User: The target is a PRC-barrel domain protein.

Target sequence: MSETGPPPTVFHMLERNIGRRIVAILDPAYGFEGTLVAVTRDPAGIWLSDADAIILRSTIAQPIPQVVSKEQRSEIFINLNSVQRIEVLHKGR

Starting minibinder: EEELEREIRRLIERAFRGPASDVRVRFSRRYRVVSLYVAGFEDEEQALRALALAIAGRFPVNVALSKGRRLSRRARRRLRRILRAFRRAARRR

Computed backbone of the complex, before any changes:
Amino acid sequence: MSETGPPPTVFHMLERNIGRRIVAILDPAYGFEGTLVAVTRDPAGIWLSDADAIILRSTIAQPIPQVVSKEQRSEIFINLNSVQRIEVLHKGR
Amino acid sequence: EEELEREIRRLIERAFRGPASDVRVRFSRRYRVVSLYVAGFEDEEQALRALALAIAGRFPVNVALSKGRRLSRRARRRLRRILRAFRRAARRR
């Protein structure tokens, strides 16, 4: 039994959104926001560029990611098995 | 866990090749994020991305790449001591 691989529809949805800003939520209070630049299947994951660590709603913003909020061209590879939820941000907002 | 950190450190040392490159490593155990802060990384971007994929493909972790500031020789030595102390203290005392 394996839940290590996301469903195929997740990969298709992600691939259609390359170039958009997304938010990957790893746990209810923490995640990353960045531009989706690539999707991989082996290992199953996503590359974000210009990525910031974020603290979610209802929590006080912490400067923990001051180093991680990446003054420059920070990239993060996120294993999809670590992600609870992905939200695609609407451009123009 | 200690073996995970040791293996990741070895991979990082193999990738650290630039004469001006310097790498700072942070582990977030709760979110399984390995953050690499690399000075002078723009000449090594492909190698750093390959390293991140190698880490993420072998270990259940997420990998962040950030542009770092160059560290003085003294600061690099201190970082190494911190990593050794972290290794000694990681789990199991």
């Amino acid at each position: 039994m394996s839940e290590t691989g996301p469903p195929p529809t997740v990969f298709h949805m992600l691939e259609r959104n390359i170039g958009r800003r997304i938010v990957a939520i790893l746990d209810p209070a923490y995640g990353f926001e960045g531009t989706l630049v690539a999707v991989t299947r082996d290992p199953a994951g996503i590359w974000l560029s210009d990525a910031d660590a974020i603290i979610l709603r209802s929590t006080i913003a912490q400067p923990i990611p001051q180093v991680v909020s990446k003054e420059q061209r920070s990239e993060i590879f996120i294993n999809l098995n670590s992600v609870q939820r992905i939200e695609v941000l609407h451009k123009g907002r | 866990e200690e073996e995970l950190e040791r293996e990741i450190r070895r991979l990082i040392e193999r990738a650290f090749r630039g004469p001006a490159s310097d790498v700072r490593v942070r582990f977030s155990r709760r979110y399984r994020v390995v953050s690499l802060y690399v000075a002078g990384f723009e000449d090594e971007e492909q190698a750093l991305r390959a390293l991140a994929l190698a880490i993420a493909g072998r270990f259940p972790v997420n990998v962040a790449l950030s542009k770092g500031r160059r560290l003085s020789r003294r600061a690099r030595r201190r970082l190494r001591r911190i990593l050794r102390a972290f290794r000694r203290a990681a789990r199991r005392r």

Expert: However plausible, the structures and binding effects discussed here are predictions, not measurements.

User: What do the binder mutations Val61Gln and Asn62Trp do?

Expert: The design ranks far lower than the starting template and has no reliable bound position. Binder Val61 only grazes target Asn79, but Asn62 rests on target Ile78 and hydrogen-bonds to Ser82 and the Asn79 backbone. Tryptophan probably cannot reproduce those bonds, though either mutation could be responsible.

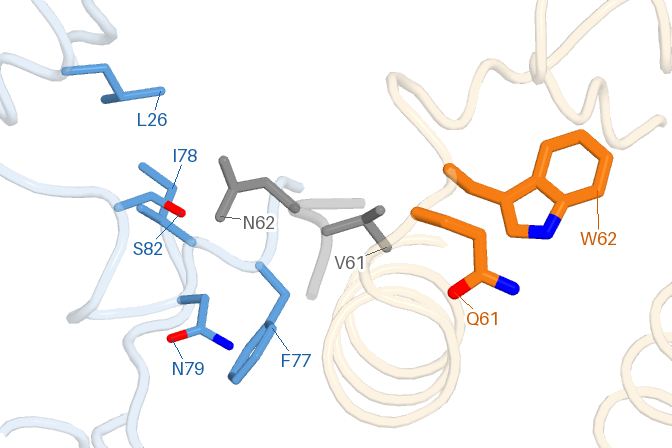
Asn62Trp and Val61Gln overlaid on the template's pose near target Ile78, Asn79 and Ser82, with old side chains gray, new ones orange and target residues blue. The close-ups each come from a single predicted structure, whose polar contacts are dashed; the text counts only contacts that most of the models share.

User: What about Tyr31Asp with Leu65Ser?

Expert: This pair also ranks far lower, with no convincing complex. In the template, binder Tyr31 reaches from a loop to target Tyr30, and Leu65, on the binder's third strand, lies against target Trp47. Small polar replacements would likely leave both target rings less covered.

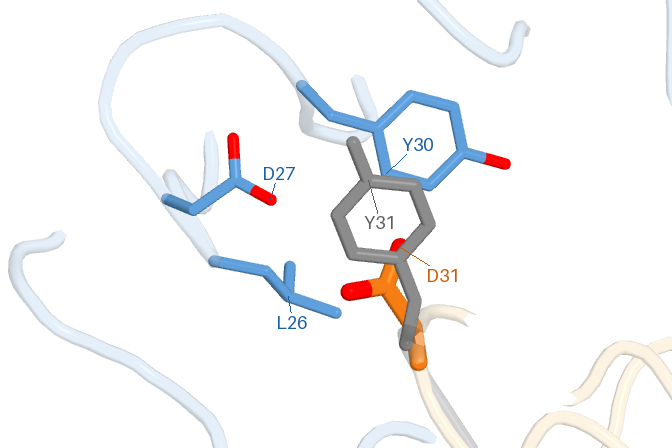
Tyr31Asp beside target Leu26, Asp27 and Tyr30.

User: And Val63Trp with Ala64Leu?

Expert: They rank far lower, and the binder's placement becomes uncertain. Binder Val63 pairs backbone to backbone with target Phe77, while Ala64 sits against target Ile76. Larger side chains may hold the strands too far apart to pair.

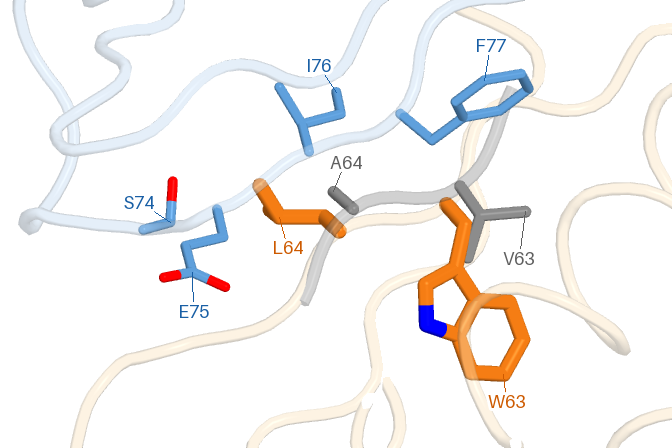
Val63Trp and Ala64Leu along target Glu75, Ile76 and Phe77.

User: How do Asn62Phe and Val63Met fare?

Expert: They rank far below the template, without a dependable pose. Phenylalanine cannot make the side-chain hydrogen bonds that binder Asn62 offers target Asn79 and Ser82, and methionine might disturb the adjacent strand pairing.

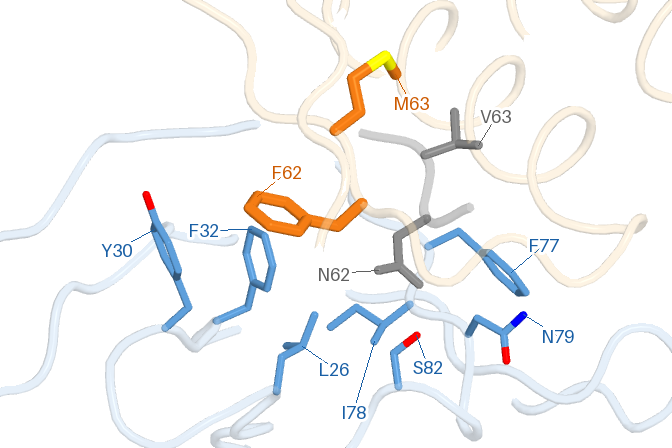
Asn62Phe and Val63Met near target Phe77, Ile78, Asn79 and Ser82.

User: What happens with Arg49Tyr and Leu65Ala?

Expert: The design ranks lower, and its new contacts are uncertain. Arg49, on the binder's second helix, forms a salt bridge with target Glu75 and joins binder Leu65 against target Trp47. Tyrosine removes the charge and alanine most of the leucine's surface, and either loss could matter.

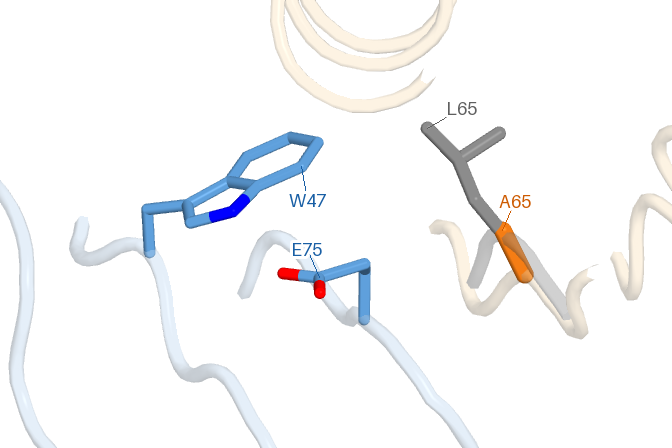
Leu65Ala beside target Trp47 and Glu75.

User: What about Val33Ser with Leu65Lys?

Expert: It ranks lower, with no clear docking arrangement. Val33, on the binder's second strand, normally touches target Phe32, as Leu65 does target Trp47. A hydroxyl and a charged amine are probably poorer partners for those rings.

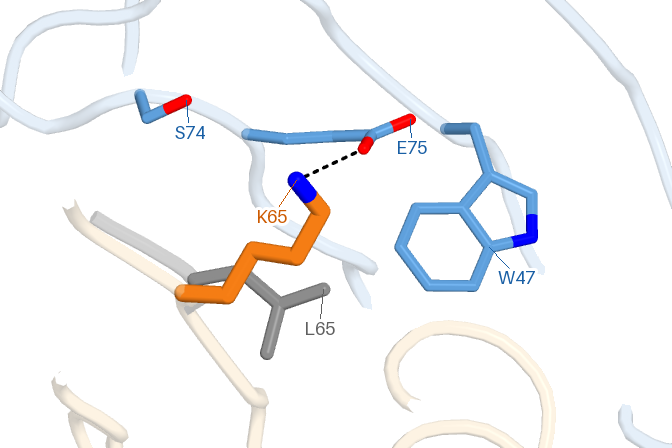
Leu65Lys near target Trp47, Ser74 and Glu75.

User: And Leu53Glu with Pro60Gly?

Expert: This design ranks higher and becomes the template. On the binder's second helix, Glu53 keeps leucine's contacts with target Pro43, Trp47 and Phe77 and adds a hydrogen bond to Trp47, whose ring NH suits a carboxylate. Binder Gly60 brushes target Asn79, where proline had no stable contact, and the backbone of binder Ala56 gains a hydrogen bond to that asparagine. Either mutation could supply the benefit.

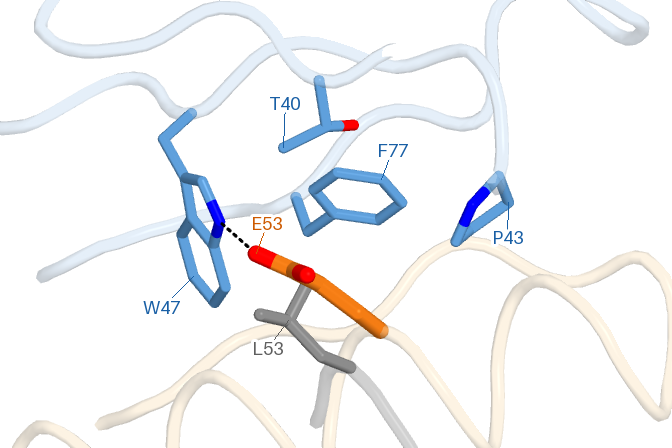
Leu53Glu among target Thr40, Pro43, Trp47 and Phe77.

User: What do Glu53Asp and Leu65Gln do?

Expert: They rank far lower than the new template, leaving no trustworthy pose. Aspartate keeps the charge of binder Glu53 but may be too short to reach target Trp47, while glutamine replaces the leucine on that same ring with a polar group.

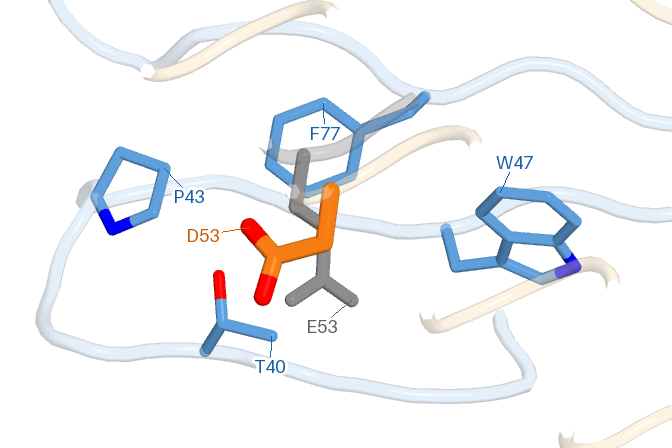
Glu53Asp near target Pro43, Trp47 and Phe77.

User: How about Asn62Thr with Ala64Ser?

Expert: The ranking is about the same, so the template stays. Binder Thr62 retains the contact with target Ile78 and the bond to Asn79, but loses the one to Ser82. Binder Ser64 only skims target Ile76. A new hydrogen bond from binder Tyr37 to target Arg73 may offset these losses.

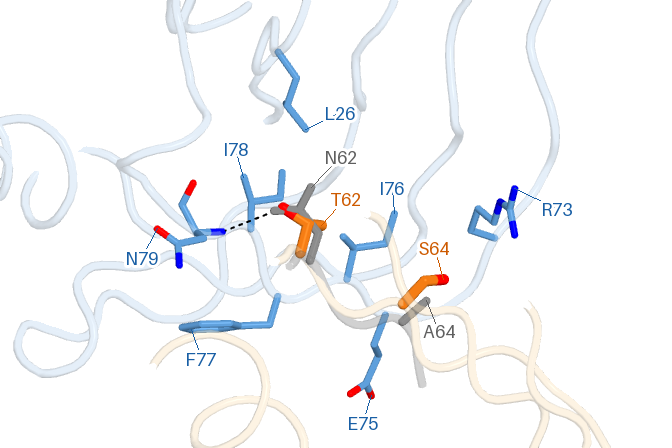
Asn62Thr and Ala64Ser along target Arg73, Ile76, Ile78 and Asn79.

User: And Tyr31Asn with Glu53Asp?

Expert: That design ranks far lower and cannot be placed reliably. In this template, binder Tyr31 covers target Tyr30, Phe32 and Ala53, a patch that asparagine is probably too small and polar to fill. Shortening binder Glu53 may also cost its bond to target Trp47.

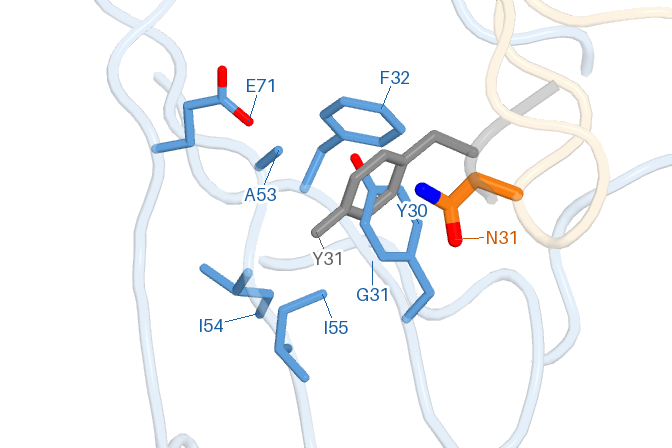
Tyr31Asn beside target Tyr30, Phe32, Ala53 and Ile55.

User: What comes of Ala56Phe and Val61Thr?

Expert: They rank far lower, with no credible complex. Binder Ala56 sits against target Phe77 while its backbone bonds to target Asn79, so a phenyl ring may not fit. Binder Val61 makes little contact, but its mutation could contribute too.

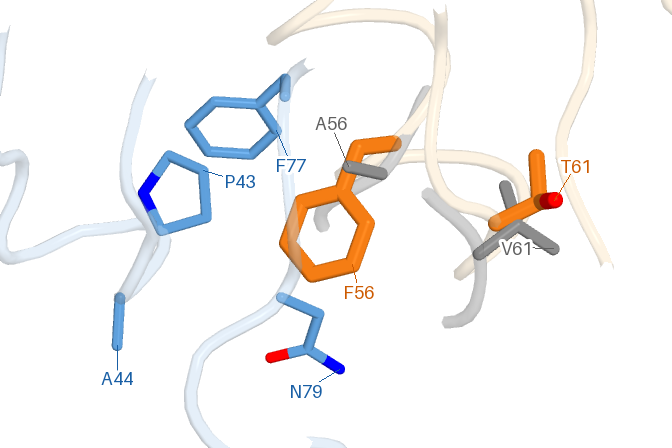
Ala56Phe and Val61Thr near target Pro43, Phe77 and Asn79.

User: What about Glu45Pro with Leu65His?

Expert: The pair ranks lower. Binder His65 keeps the backbone bond to target Glu75 and leans on that residue, but gives up leucine's contact with target Trp47. Binder Pro45 removes a negative charge near Glu75, yet any relief seems outweighed by the lost packing or by proline's effect on the helix.

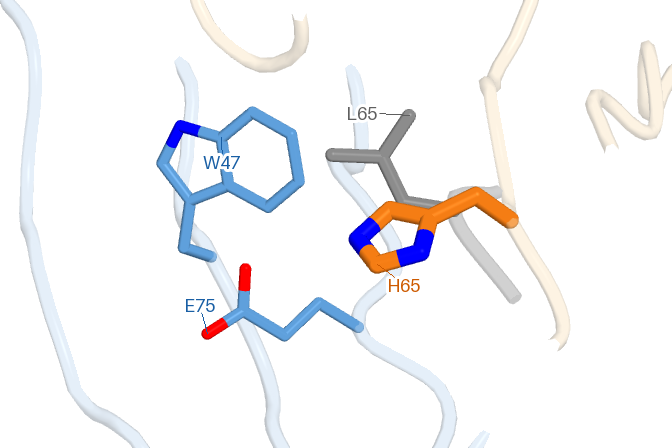
Leu65His beside target Trp47 and Glu75.

User: How do Ser28Asp, Tyr31Phe, Ser35Asp and Ser66Val fare together?

Expert: They rank higher, and all four enter the template. Binder Asp28 and Asp35 each form a salt bridge with target Arg73, where the serines had no lasting contact, although Asp28 also nears the negative target Glu71. Binder Phe31 keeps tyrosine's contacts and extends to target Ile54 and Ile55, while Val66 loses a faint touch on target Ser74. Binder Arg30 and Lys67 gain salt bridges to target Glu71 and Glu75, respectively, though Arg30 approaches the positive Arg73. Charge pairing and wider hydrophobic coverage plausibly both help.

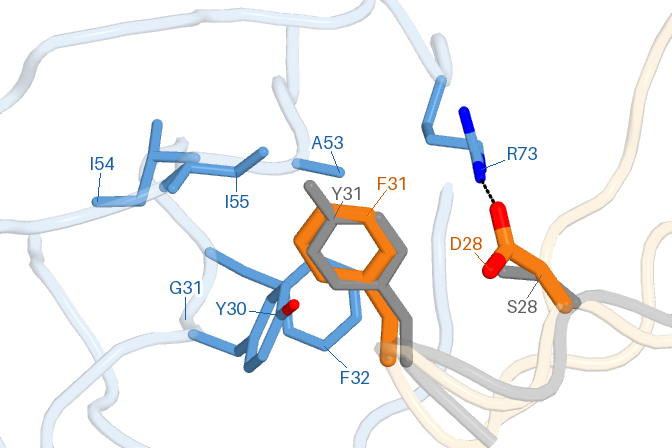
Tyr31Phe and Ser28Asp with target Tyr30, Phe32, Ile54, Ile55 and Arg73.

User: And Phe16Met with Ala20Ser?

Expert: The design ranks about level, and neither mutation is kept. These positions, in the binder's first helix and a loop, make no persistent target contact before or after.

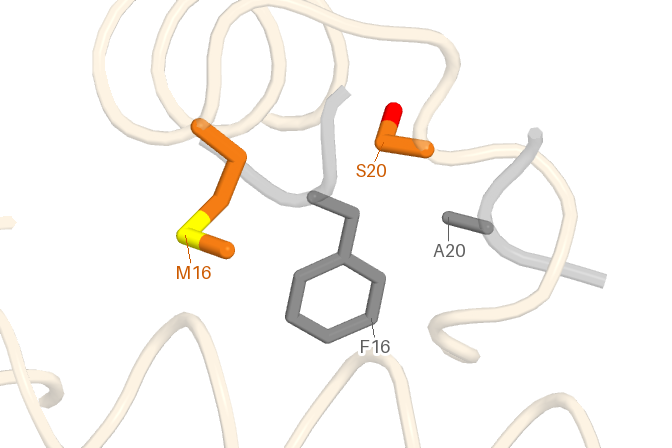
Phe16Met and Ala20Ser, with the old binder overlaid on the new pose and no target residue close enough to draw.

User: What do Ala50Leu and Ile82Gly do?

Expert: This pair ranks higher and is carried into the template. The positions lie in the binder's second and third helices, and neither engages the target in either form, so the contacts do not explain the gain.

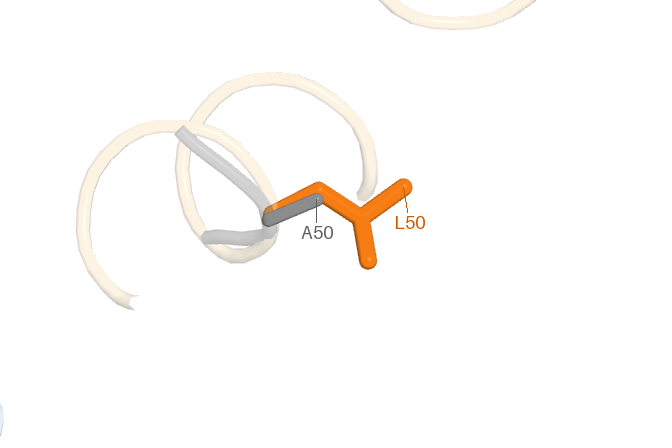
Ala50Leu, with no target residue close enough to draw.

User: What about Phe31His, Val33Ile, Asp35Asn and Glu53Leu?

Expert: The ranking hardly moves, and the template is retained. Binder His31 loses target Ile54, while Ile33 adds target Ile76. Binder Asn35 trades the salt bridge with target Arg73 for a hydrogen bond, and Leu53 keeps glutamate's packing without its bond to target Trp47. Gains and losses may roughly cancel.

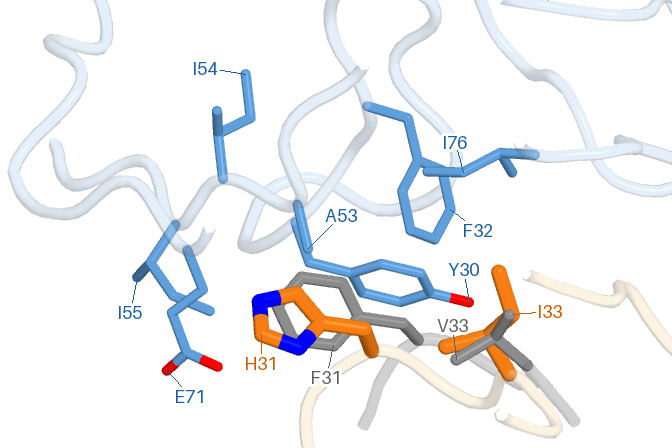
Phe31His and Val33Ile near target Tyr30, Phe32, Ile54 and Ile76.

User: And Val33Ala, Asn62Thr, Ala64Ser and Leu65Ala?

Expert: Together they rank far lower. Binder Ala33 no longer reaches target Phe32, Thr62 lacks the bonds to target Asn79 and Ser82, and Ser64 only grazes target Arg73 and Ile76. Binder Ala65 keeps its strand pairing and adds a backbone bond to target Ser74, but loses target Trp47. Backbone bonds apparently cannot make up for so much lost side-chain contact.

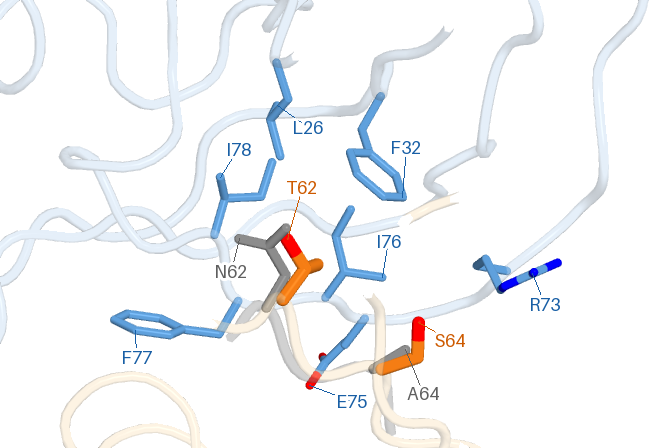
Asn62Thr and Ala64Ser near target Phe32, Arg73, Ile76 and Ile78.

User: How does Ile12Val with Ala64Ser fare?

Expert: It ranks lower. Binder Ser64 still meets target Ile76 but loses alanine's contact with target Arg73, while binder Arg30 and Asn62 slip off target Tyr30 and Phe32, respectively. Serine may fit less well here, though an earlier design tolerates it. Binder position 12 stays clear of the target but could affect the fold.

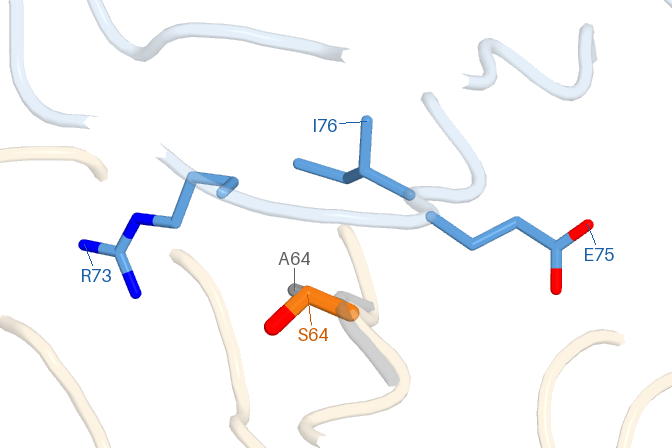
Ala64Ser beside target Arg73, Glu75 and Ile76.

User: What happens with Val61Leu and Arg69Pro?

Expert: They rank roughly even with the template and are not adopted. Binder Leu61 grazes target Asn79 just as valine does, and binder loop position 69 stays off the interface. Elsewhere, binder Phe31 exchanges target Ile54 for Glu71, and binder Arg30 and Val33 lose their aromatic partners, with little apparent effect.

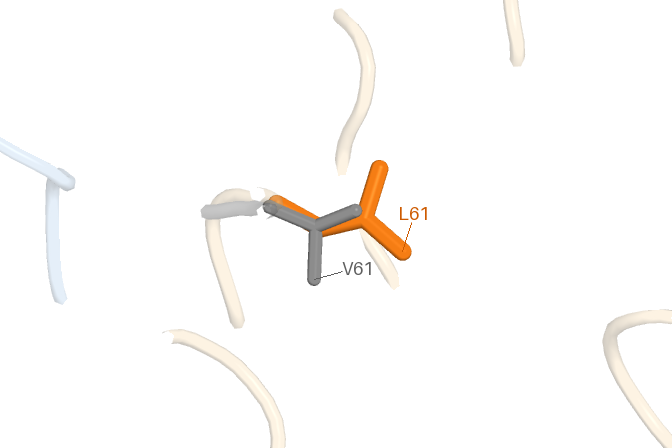
Val61Leu, with no target residue near enough to show.

User: Which design is best overall?

Expert: The template carrying Ser28Asp, Tyr31Phe, Ser35Asp, Ala50Leu, Leu53Glu, Pro60Gly, Ser66Val and Ile82Gly is best. It ranks far higher than the start and has a confidently predicted interface.

Final sequence: EEELEREIRRLIERAFRGPASDVRVRFDRRFRVVDLYVAGFEDEEQALRLLAEAIAGRFGVNVALVKGRRLSRRARRRLRRGLRAFRRAARRR

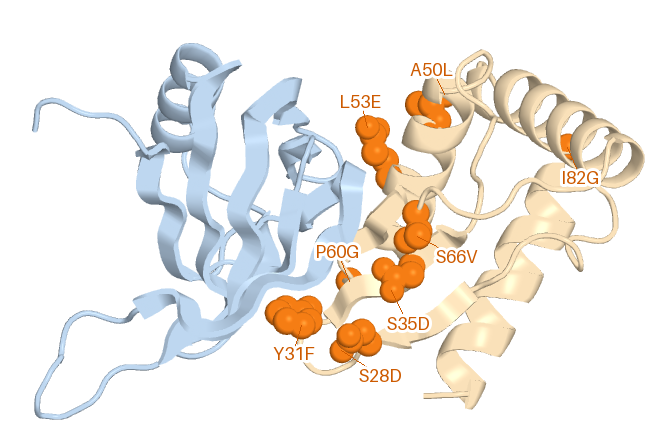
The whole final complex, with the target pale blue, the binder pale orange and side chains that differ from the start as orange spheres.

User: What does this target want from a binder?

Expert: The predictions favor a binder strand whose positions 63 and 65 pair with the backbone of target Phe77 and Glu75. Along that binder strand, they prefer a compact hydrogen-bonding residue such as Asn62, small side chains such as Val63 and Ala64, and Leu65 against target Trp47. On the binder's helix, Arg49, Ala52 and Glu53 also surround that tryptophan, with leucine tolerated at 53. Arg49 pairs with target Glu75, and the small Ala56 fits against target Phe77.

They also favor an aromatic ring at binder position 31 over target Tyr30, Phe32 and Ile55, a branched hydrophobic residue at binder position 33, and acidic residues at binder positions 28 and 35 facing target Arg73.

The lower-ranked designs suggest avoiding bulk at binder positions 56 and 62 through 64, small polar residues at 31, aspartate at 53, and small or polar replacements for Leu65. Because every design combines mutations, these preferences at single positions remain inferences.